# Designing an antibody against an rRNA-processing protein

The target is an RNA-binding protein from Methanomethylovorans that is involved in rRNA processing. Its site is mostly loops, with some strand and helix, and is rich in lysine and arginine.

Target sequence: MRDMKRLGTVLHAFGNGTLIIQGDDKAPKGEKPHVNSSVMDKTVKRIGKVTNYFGPVANPYYTVKLDRKVNTLEARHYLNERLYVQ

Starting antibody Fv: VH: QVQLQQSGPRLVRPSQTLSLTCAISGDSVSSNVRVWSWIRQSPSRGLEWLGRTVIIDEITNDYAVSVKSRITVNPDTSRNQFTLQLNSVTPEDTALYYCARTKIITDSGIGPFDYWGQGTLVTVSS VL: QSALTQPASVSGSPGQSITISCTGTSSDIGKYDYISWYQQHPDKAPKVLLYEVSKRASGVSSRFSGSKSGNTASLTISGLQAEDQADYHCSSYATGNRFVFGGGTKLTVL

Structure prediction before any mutation:
Amino acid sequence: MRDMKRLGTVLHAFGNGTLIIQGDDKAPKGEKPHVNSSVMDKTVKRIGKVTNYFGPVANPYYTVKLDRKVNTLEARHYLNERLYVQ
Amino acid sequence: QVQLQQSGPRLVRPSQTLSLTCAISGDSVSSNVRVWSWIRQSPSRGLEWLGRTVIIDEITNDYAVSVKSRITVNPDTSRNQFTLQLNSVTPEDTALYYCARTKIITDSGIGPFDYWGQGTLVTVSS
Amino acid sequence: QSALTQPASVSGSPGQSITISCTGTSSDIGKYDYISWYQQHPDKAPKVLLYEVSKRASGVSSRFSGSKSGNTASLTISGLQAEDQADYHCSSYATGNRFVFGGGTKLTVL
């Protein structure tokens, strides 16, 4: 079992530092990220935290609040990227 | 206990490829909470990070700009090791080469280089 | 992209405190807290002292402390001992998914 867990793929990046993440079928079953879970990118850099989830029970959407050091250009580069939680 | 054991040639001719291997014991190259790097040290440039590999879902490599066109770092899960290939070497590539591990720190991400290989002095000379 | 600037050498007497500076840019030390310090004795690999600016690695004496302000990180060694004579290196994560090191500081204990 891997210690890093897939959160999902970025669907939207808003100017206020919020990302919308599509959970997917390759995320671990039965185990949902907690609110405030730290979010990492594929280069293992911390970029923010999970703030909420909504939508289908099996594959919810997540909201992620980006850390302030992540600027608007960087936020947009995460579109369609996979993100991870511990 | 974690050990990083380096191997490879100590003398390489200009224009050839420098190849080094870092064998891992007490840990796994395929762990998704570890990052594996190559770092070199010379009197003129000090410590210089060259590149890294990490396996989460897929292999992600990042390389220093100074060597990006010539470097490849490959993990080998079957042998529990990772390799450095540096093409088209010149005498400026003469250095003491280290492999090193980074742990991913909970809630922070990128950790320090906490384990290092013993070092391999590579001389590039005709 | 940018090298970090350290003084080439620093000296002190046993029992004194010394500080080694590490100056970068807004693209490395000024942006990220992925900042580490390493001690290197002759003919040995570097050994991590501090990470995340100020956190001590396991087994590292509380005589070693770290801080940063703006684009400059600092390592302070209090209660200087003969065994502290070594080279000291700083490192930082930098934009572009890379790491940079300082040029190193030779500490002499007089």

All structures and binding outcomes here are computed predictions, not assay results. Numbering runs sequentially along each chain. Antibody residues are marked heavy or light, and all others belong to the target.

## Heavy CDR2 and CDR3

Trial 1 changes heavy aspartate 57 to tryptophan and heavy threonine 106 to proline. The aspartate forms salt bridges with Arg6 and Arg82 and hydrogen-bonds to Tyr84, while the threonine grazes Gln86. Versus the start, the variant is predicted to bind more weakly. Tryptophan lies against Val44 and Tyr84 but gives up those polar bonds, a likely cost.

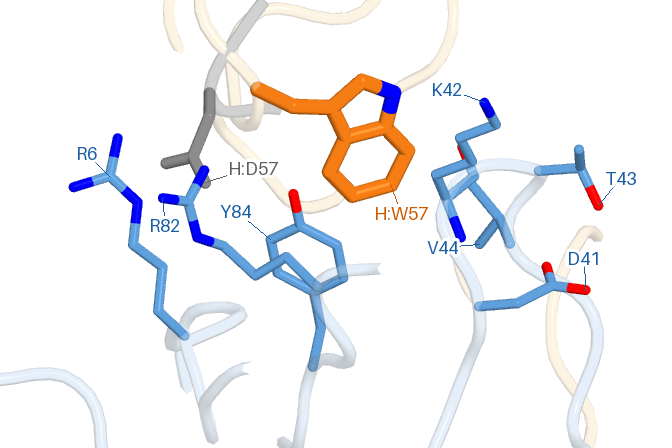
Heavy aspartate 57 (old side chain, gray) to tryptophan (new, orange), with target Arg6, Arg82 and Tyr84 (blue). Throughout, dashed lines are the polar contacts of just the one model drawn; some don't hold up in repeat predictions, and the text doesn't count them.

Trial 2 changes heavy threonine 60 to tyrosine and heavy lysine 103 to glutamine. The threonine brushes Lys42 and Thr43; the lysine has no lasting contact. In summary, the prediction is an improvement, and both edits are kept. Tyrosine rests against Lys42 and Tyr84 and hydrogen-bonds to Arg82 and Tyr84, while glutamine meets Met1. Both the ring's reach and the removal of a positive charge may suit this basic site.

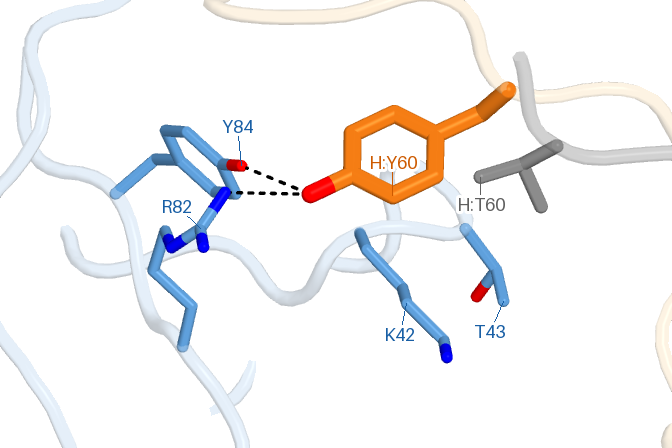
Heavy threonine 60 to tyrosine, with Lys42, Arg82 and Tyr84.

## Loops of both chains

Trial 3 changes heavy tryptophan 36 to aspartate, heavy isoleucine 104 to lysine and light lysine 31 to arginine. The tryptophan has no stable target partner, the isoleucine touches Met4 and Val44, and light Lys31 bonds to Glu74 and the Lys69 backbone. No effect on affinity is expected, and the edits are dropped. Arginine preserves the light-chain bonds, while heavy Lys104 loses contact, perhaps offset by new heavy CDR1 bonds to Arg2 and Asp3.

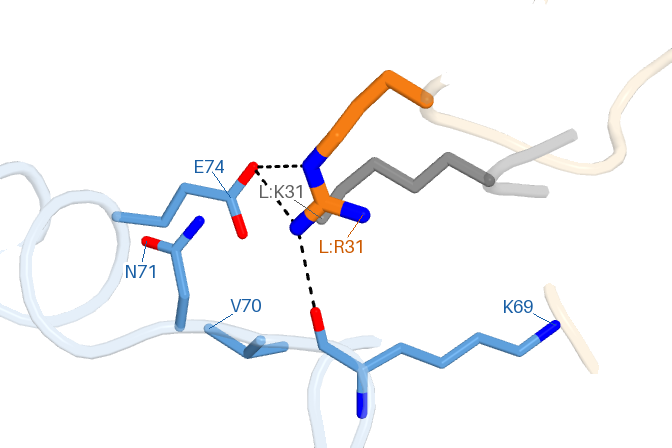
Light lysine 31 to arginine, with Lys69 and Glu74.

Trial 4 changes heavy glycine 109 to phenylalanine and light tyrosine 93 to tryptophan. The glycine skims Met40, Val44 and Arg46; the tyrosine touches Lys45 and bonds to the Thr43 backbone. Versus the best design so far, modelled binding is weaker. Phenylalanine gains broad contact, but tryptophan scarcely engages and heavy CDR3 loses its bonds to Arg2, which may outweigh the gain.

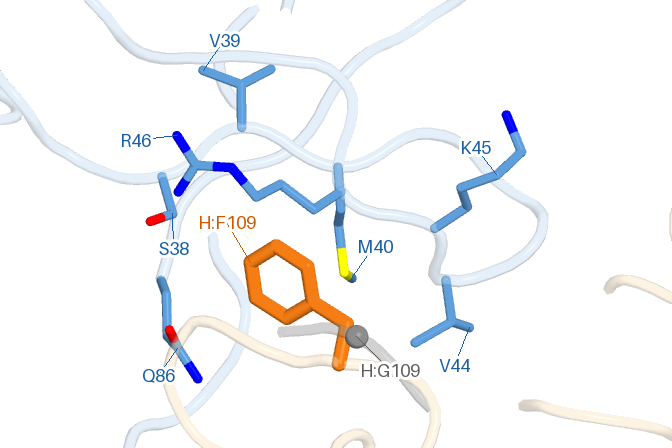
Heavy glycine 109 to phenylalanine, with Met40, Val44 and Arg46.

Trial 5 changes heavy valine 33 to phenylalanine, heavy isoleucine 56 to aspartate and heavy glutamine 103 to phenylalanine. The valine touches Met1 and Asp3, the isoleucine Met4 and Tyr84, and the glutamine Met1. The prediction amounts to a setback. The new aspartate pairs with Arg6 and Arg82 but takes over Tyr84 from heavy Asp57. Neither phenylalanine holds Met1, which may contribute.

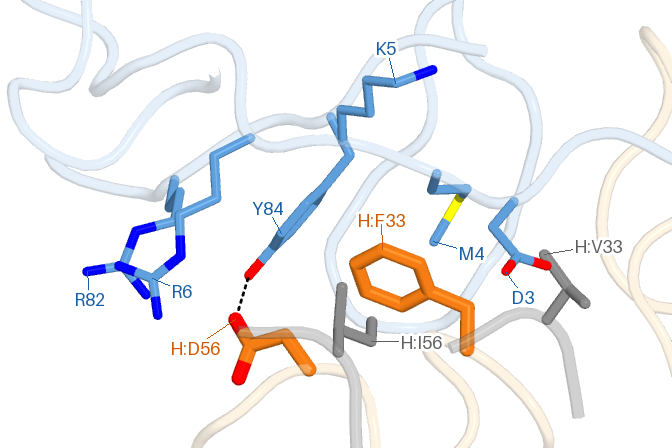
Heavy valine 33 to phenylalanine and heavy isoleucine 56 to aspartate, with Met4, Arg6 and Tyr84, the old binder overlaid on the new pose.

Trial 6 changes heavy tryptophan 36 to aspartate, heavy isoleucine 104 to glycine and light lysine 31 to arginine, starting from the same contacts as trial 3. The predicted effect on affinity is beneficial, and all three edits are kept. The pose shifts, and the glycine backbone bonds to that of Met1. Only this position differs from trial 3, so glycine is favored over lysine, perhaps because it leaves room for the target's N-terminus.

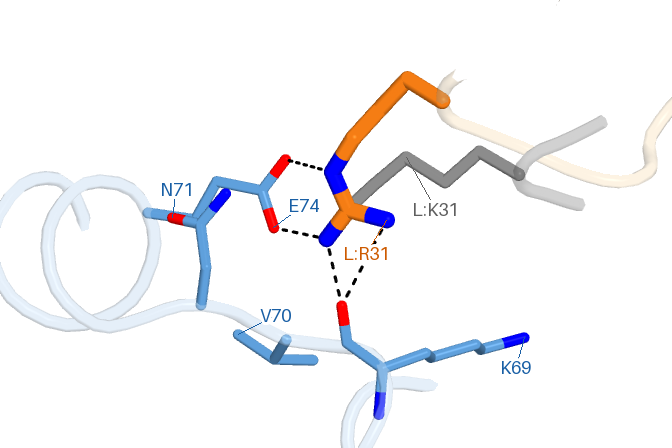
Light lysine 31 to arginine, beside Lys69, Asn71 and Glu74.

Trial 7 changes heavy serine 30 to asparagine and heavy aspartate 107 to tyrosine. The serine grazes Asp3; the aspartate bonds to Arg2 and Gln86. The variant is predicted to bind about as well as the best design so far and is not kept. Asparagine adds no contact, while tyrosine lies against Met1 and Arg2, possibly compensating for the lost Arg2 hydrogen bond.

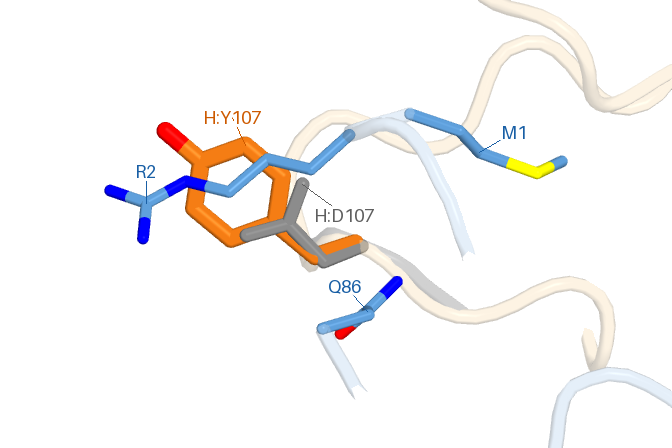
Heavy aspartate 107 to tyrosine, with Met1, Arg2 and Gln86.

## Heavy position 60 and the surrounding loops

Trial 8 changes heavy tyrosine 60 to leucine, heavy serine 108 to asparagine and light tyrosine 93 to isoleucine. Heavy Tyr60 bonds to Arg82 and Tyr84, the serine bonds to the Val44 backbone, and light Tyr93 touches Lys45. In sum, a large setback is predicted. Asparagine gains a backbone bond to Arg46, but leucine retains only Lys42 and isoleucine disengages. Losing the tyrosines' contacts probably matters.

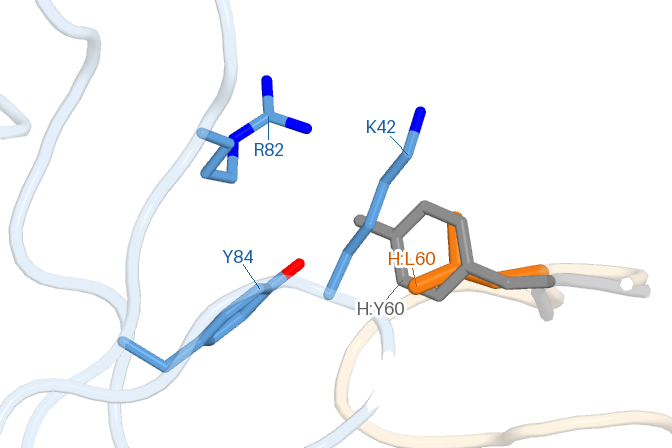
Heavy tyrosine 60 to leucine, with Lys42, Arg82 and Tyr84.

Trial 9 changes heavy tyrosine 60 to threonine and heavy glycine 104 to lysine. The tyrosine bonds to Arg82 and Tyr84, the glycine to Met1. The computed effect on affinity is detrimental. Threonine still reaches Arg82, but the bonds to Tyr84 and Met1 disappear, and heavy Asp107 releases Arg2 and Gln86. Either edit could be responsible.

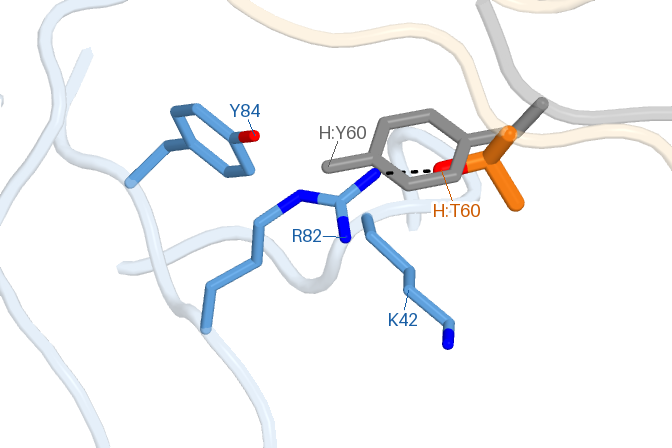
Heavy tyrosine 60 to threonine, with Lys42, Arg82 and Tyr84.

Trial 10 changes heavy serine 31 to tyrosine, heavy tyrosine 60 to tryptophan and light tyrosine 32 to asparagine. The old residues bond, respectively, to the Met1 and Arg2 backbone, to Arg82 and Tyr84, and to Glu74. Versus the best design so far, predicted binding is far weaker. The replacements make none of these hydrogen bonds, a plausible cause.

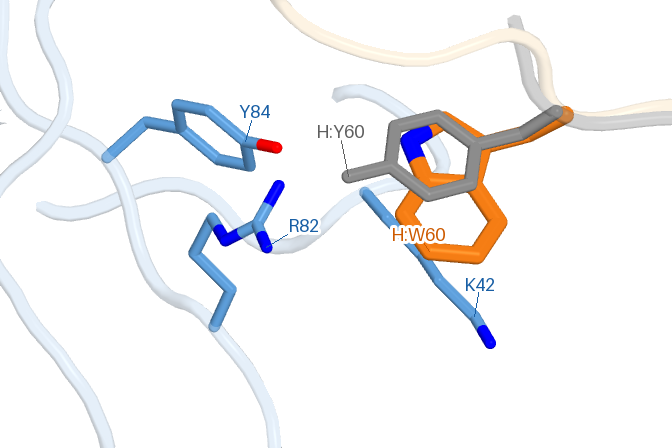
Heavy tyrosine 60 to tryptophan, with Lys42, Arg82 and Tyr84.

Trial 11 changes heavy threonine 102 to valine and heavy serine 108 to methionine. The threonine brushes Met1; the serine bonds to the Val44 backbone. Overall, an improvement is predicted, and both edits are kept. Valine remains peripheral, while methionine lies along Lys45 and Arg46. Their long hydrocarbon stems may suit it, although neither edit is tested alone.

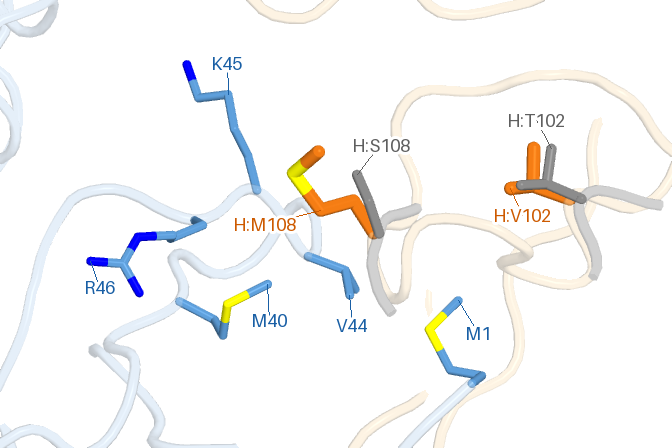
Heavy serine 108 to methionine and heavy threonine 102 to valine, with Met1, Lys45 and Arg46.

Trial 12 changes heavy arginine 52 to histidine, heavy tyrosine 60 to tryptophan and heavy aspartate 107 to glutamine. The arginine touches Thr43, the tyrosine bonds to Arg82 and Tyr84, and the aspartate pairs with Arg2. The expected effect on affinity is strongly detrimental. Histidine loses contact, tryptophan keeps only Lys42, and neutral glutamine cannot form the salt bridge. These losses probably add up.

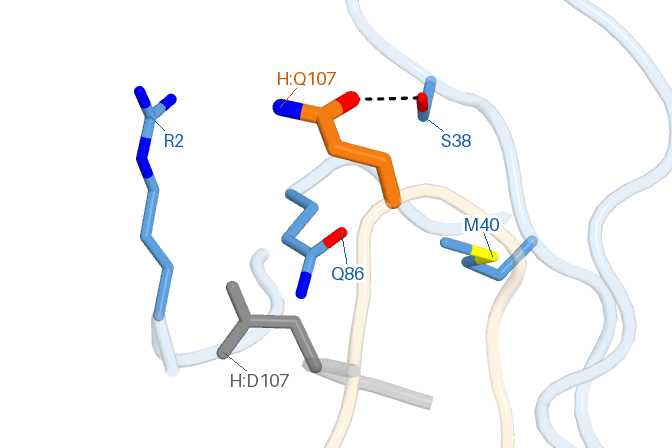
Heavy aspartate 107 to glutamine, with Arg2, Met40 and Gln86, the old binder overlaid on the new pose.

## Around the target's N-terminus and Glu74

Trial 13 changes heavy serine 31 to arginine, light arginine 31 to lysine and light asparagine 97 to serine. The old residues contact, respectively, Met1 and Arg2, Lys69 and Glu74, and Thr43. Against the best design so far, modelled binding is much weaker. Both light-chain positions keep their partners, so suspicion falls on heavy Arg31, which touches Met1 but lacks serine's bonds to the target backbone.

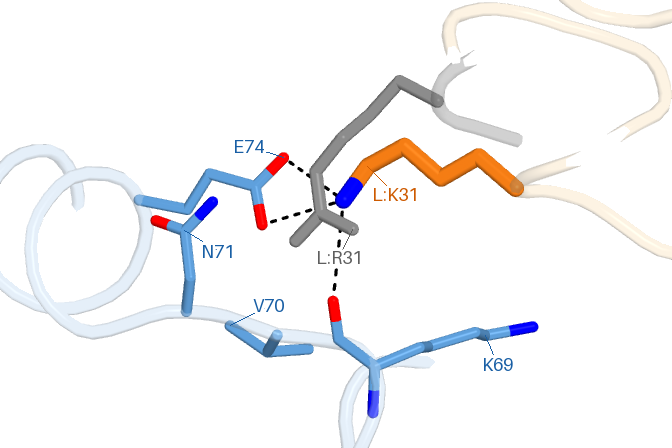
Light arginine 31 to lysine, with Lys69 and Glu74.

Trial 14 changes heavy aspartate 57 to alanine, heavy aspartate 107 to asparagine and light tyrosine 32 to proline. The aspartates pair with Arg6 and Arg2, and the tyrosine bonds to Glu74. The prediction is a major setback. Alanine touches Tyr84, asparagine turns to the Arg46 backbone, and proline disengages. Removing two negative charges facing a basic surface is probably costly.

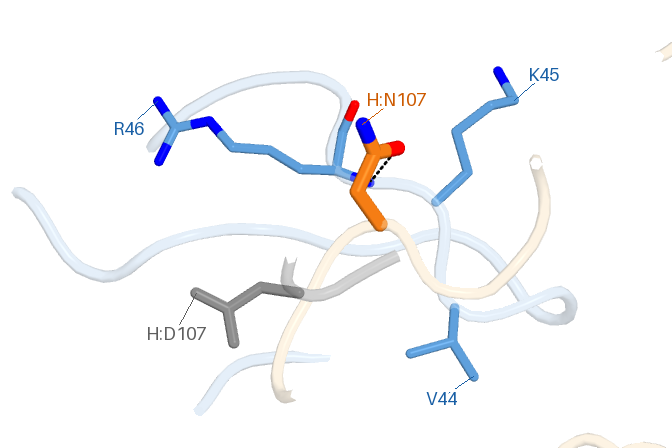
Heavy aspartate 107 to asparagine, with Val44, Lys45 and Arg46, the old binder overlaid on the new pose.

Trial 15 changes heavy asparagine 32 to valine and heavy valine 35 to isoleucine. The asparagine bonds to Asp3 and Met4; heavy Val35 skims Met1 and Val44. The predicted effect on affinity is sharply detrimental. The pose shifts and isoleucine meets Val44, but heavy Val32 loses contact and heavy Ser31 loses its hydrogen bonds. This suggests that heavy CDR1 helps anchor the target's N-terminus.

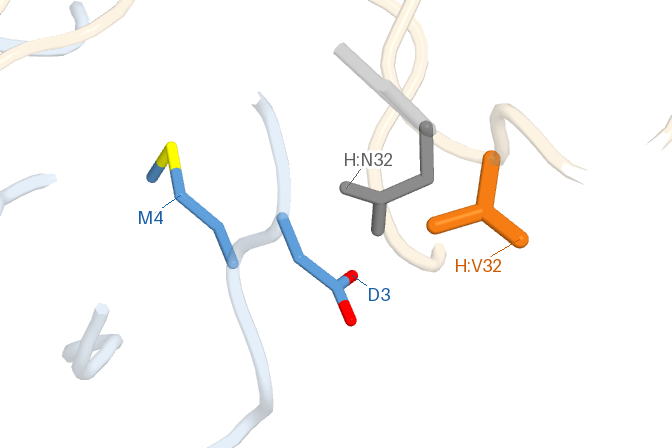
Heavy asparagine 32 to valine, with Asp3 and Met4.

## The whole interface

The best design comes from trial 11 and is predicted to bind far better than the start, with a confidently modelled interface. It carries heavy Asp36, heavy Tyr60, heavy Val102, heavy Gln103, heavy Gly104, heavy Met108 and light Arg31.

Final sequence: VH: QVQLQQSGPRLVRPSQTLSLTCAISGDSVSSNVRVDSWIRQSPSRGLEWLGRTVIIDEIYNDYAVSVKSRITVNPDTSRNQFTLQLNSVTPEDTALYYCARVQGITDMGIGPFDYWGQGTLVTVSS VL: QSALTQPASVSGSPGQSITISCTGTSSDIGRYDYISWYQQHPDKAPKVLLYEVSKRASGVSSRFSGSKSGNTASLTISGLQAEDQADYHCSSYATGNRFVFGGGTKLTVL

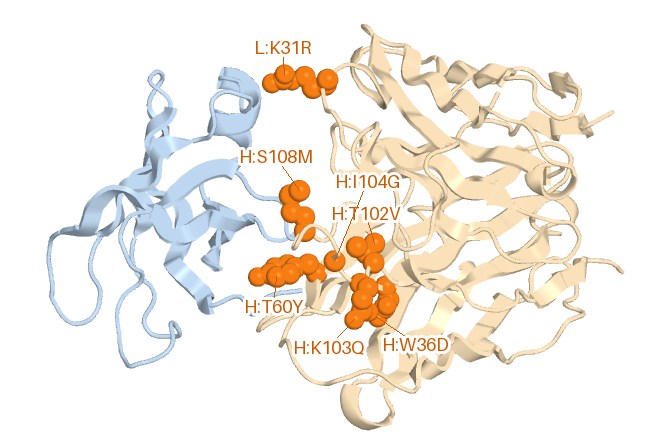
The final complex, with the target pale blue, the binder pale orange and side chains that differ from the start as orange spheres.

The predictions favor acidic side chains at heavy 57, 58 and 107, facing Arg6, Arg82 and Arg2, and tyrosine at heavy 60 to bond with Arg82 and Tyr84. Along the target's N-terminal backbone, they favor small polar residues at heavy 31 and 32 and glycine at heavy 104. Aliphatic side chains at heavy 33 and 56 cover Met4 and Val44, and methionine at heavy 108 suits Lys45 and Arg46. A basic residue at light 31 and tyrosines at light 32 and 93 hold Glu74 and Thr43.

Because the edits come in groups, most single-position preferences remain inferences. The predictions disfavor designs that neutralize the acidic contacts, replace the bonding tyrosines or trade heavy CDR1 hydrogen bonds for bulk.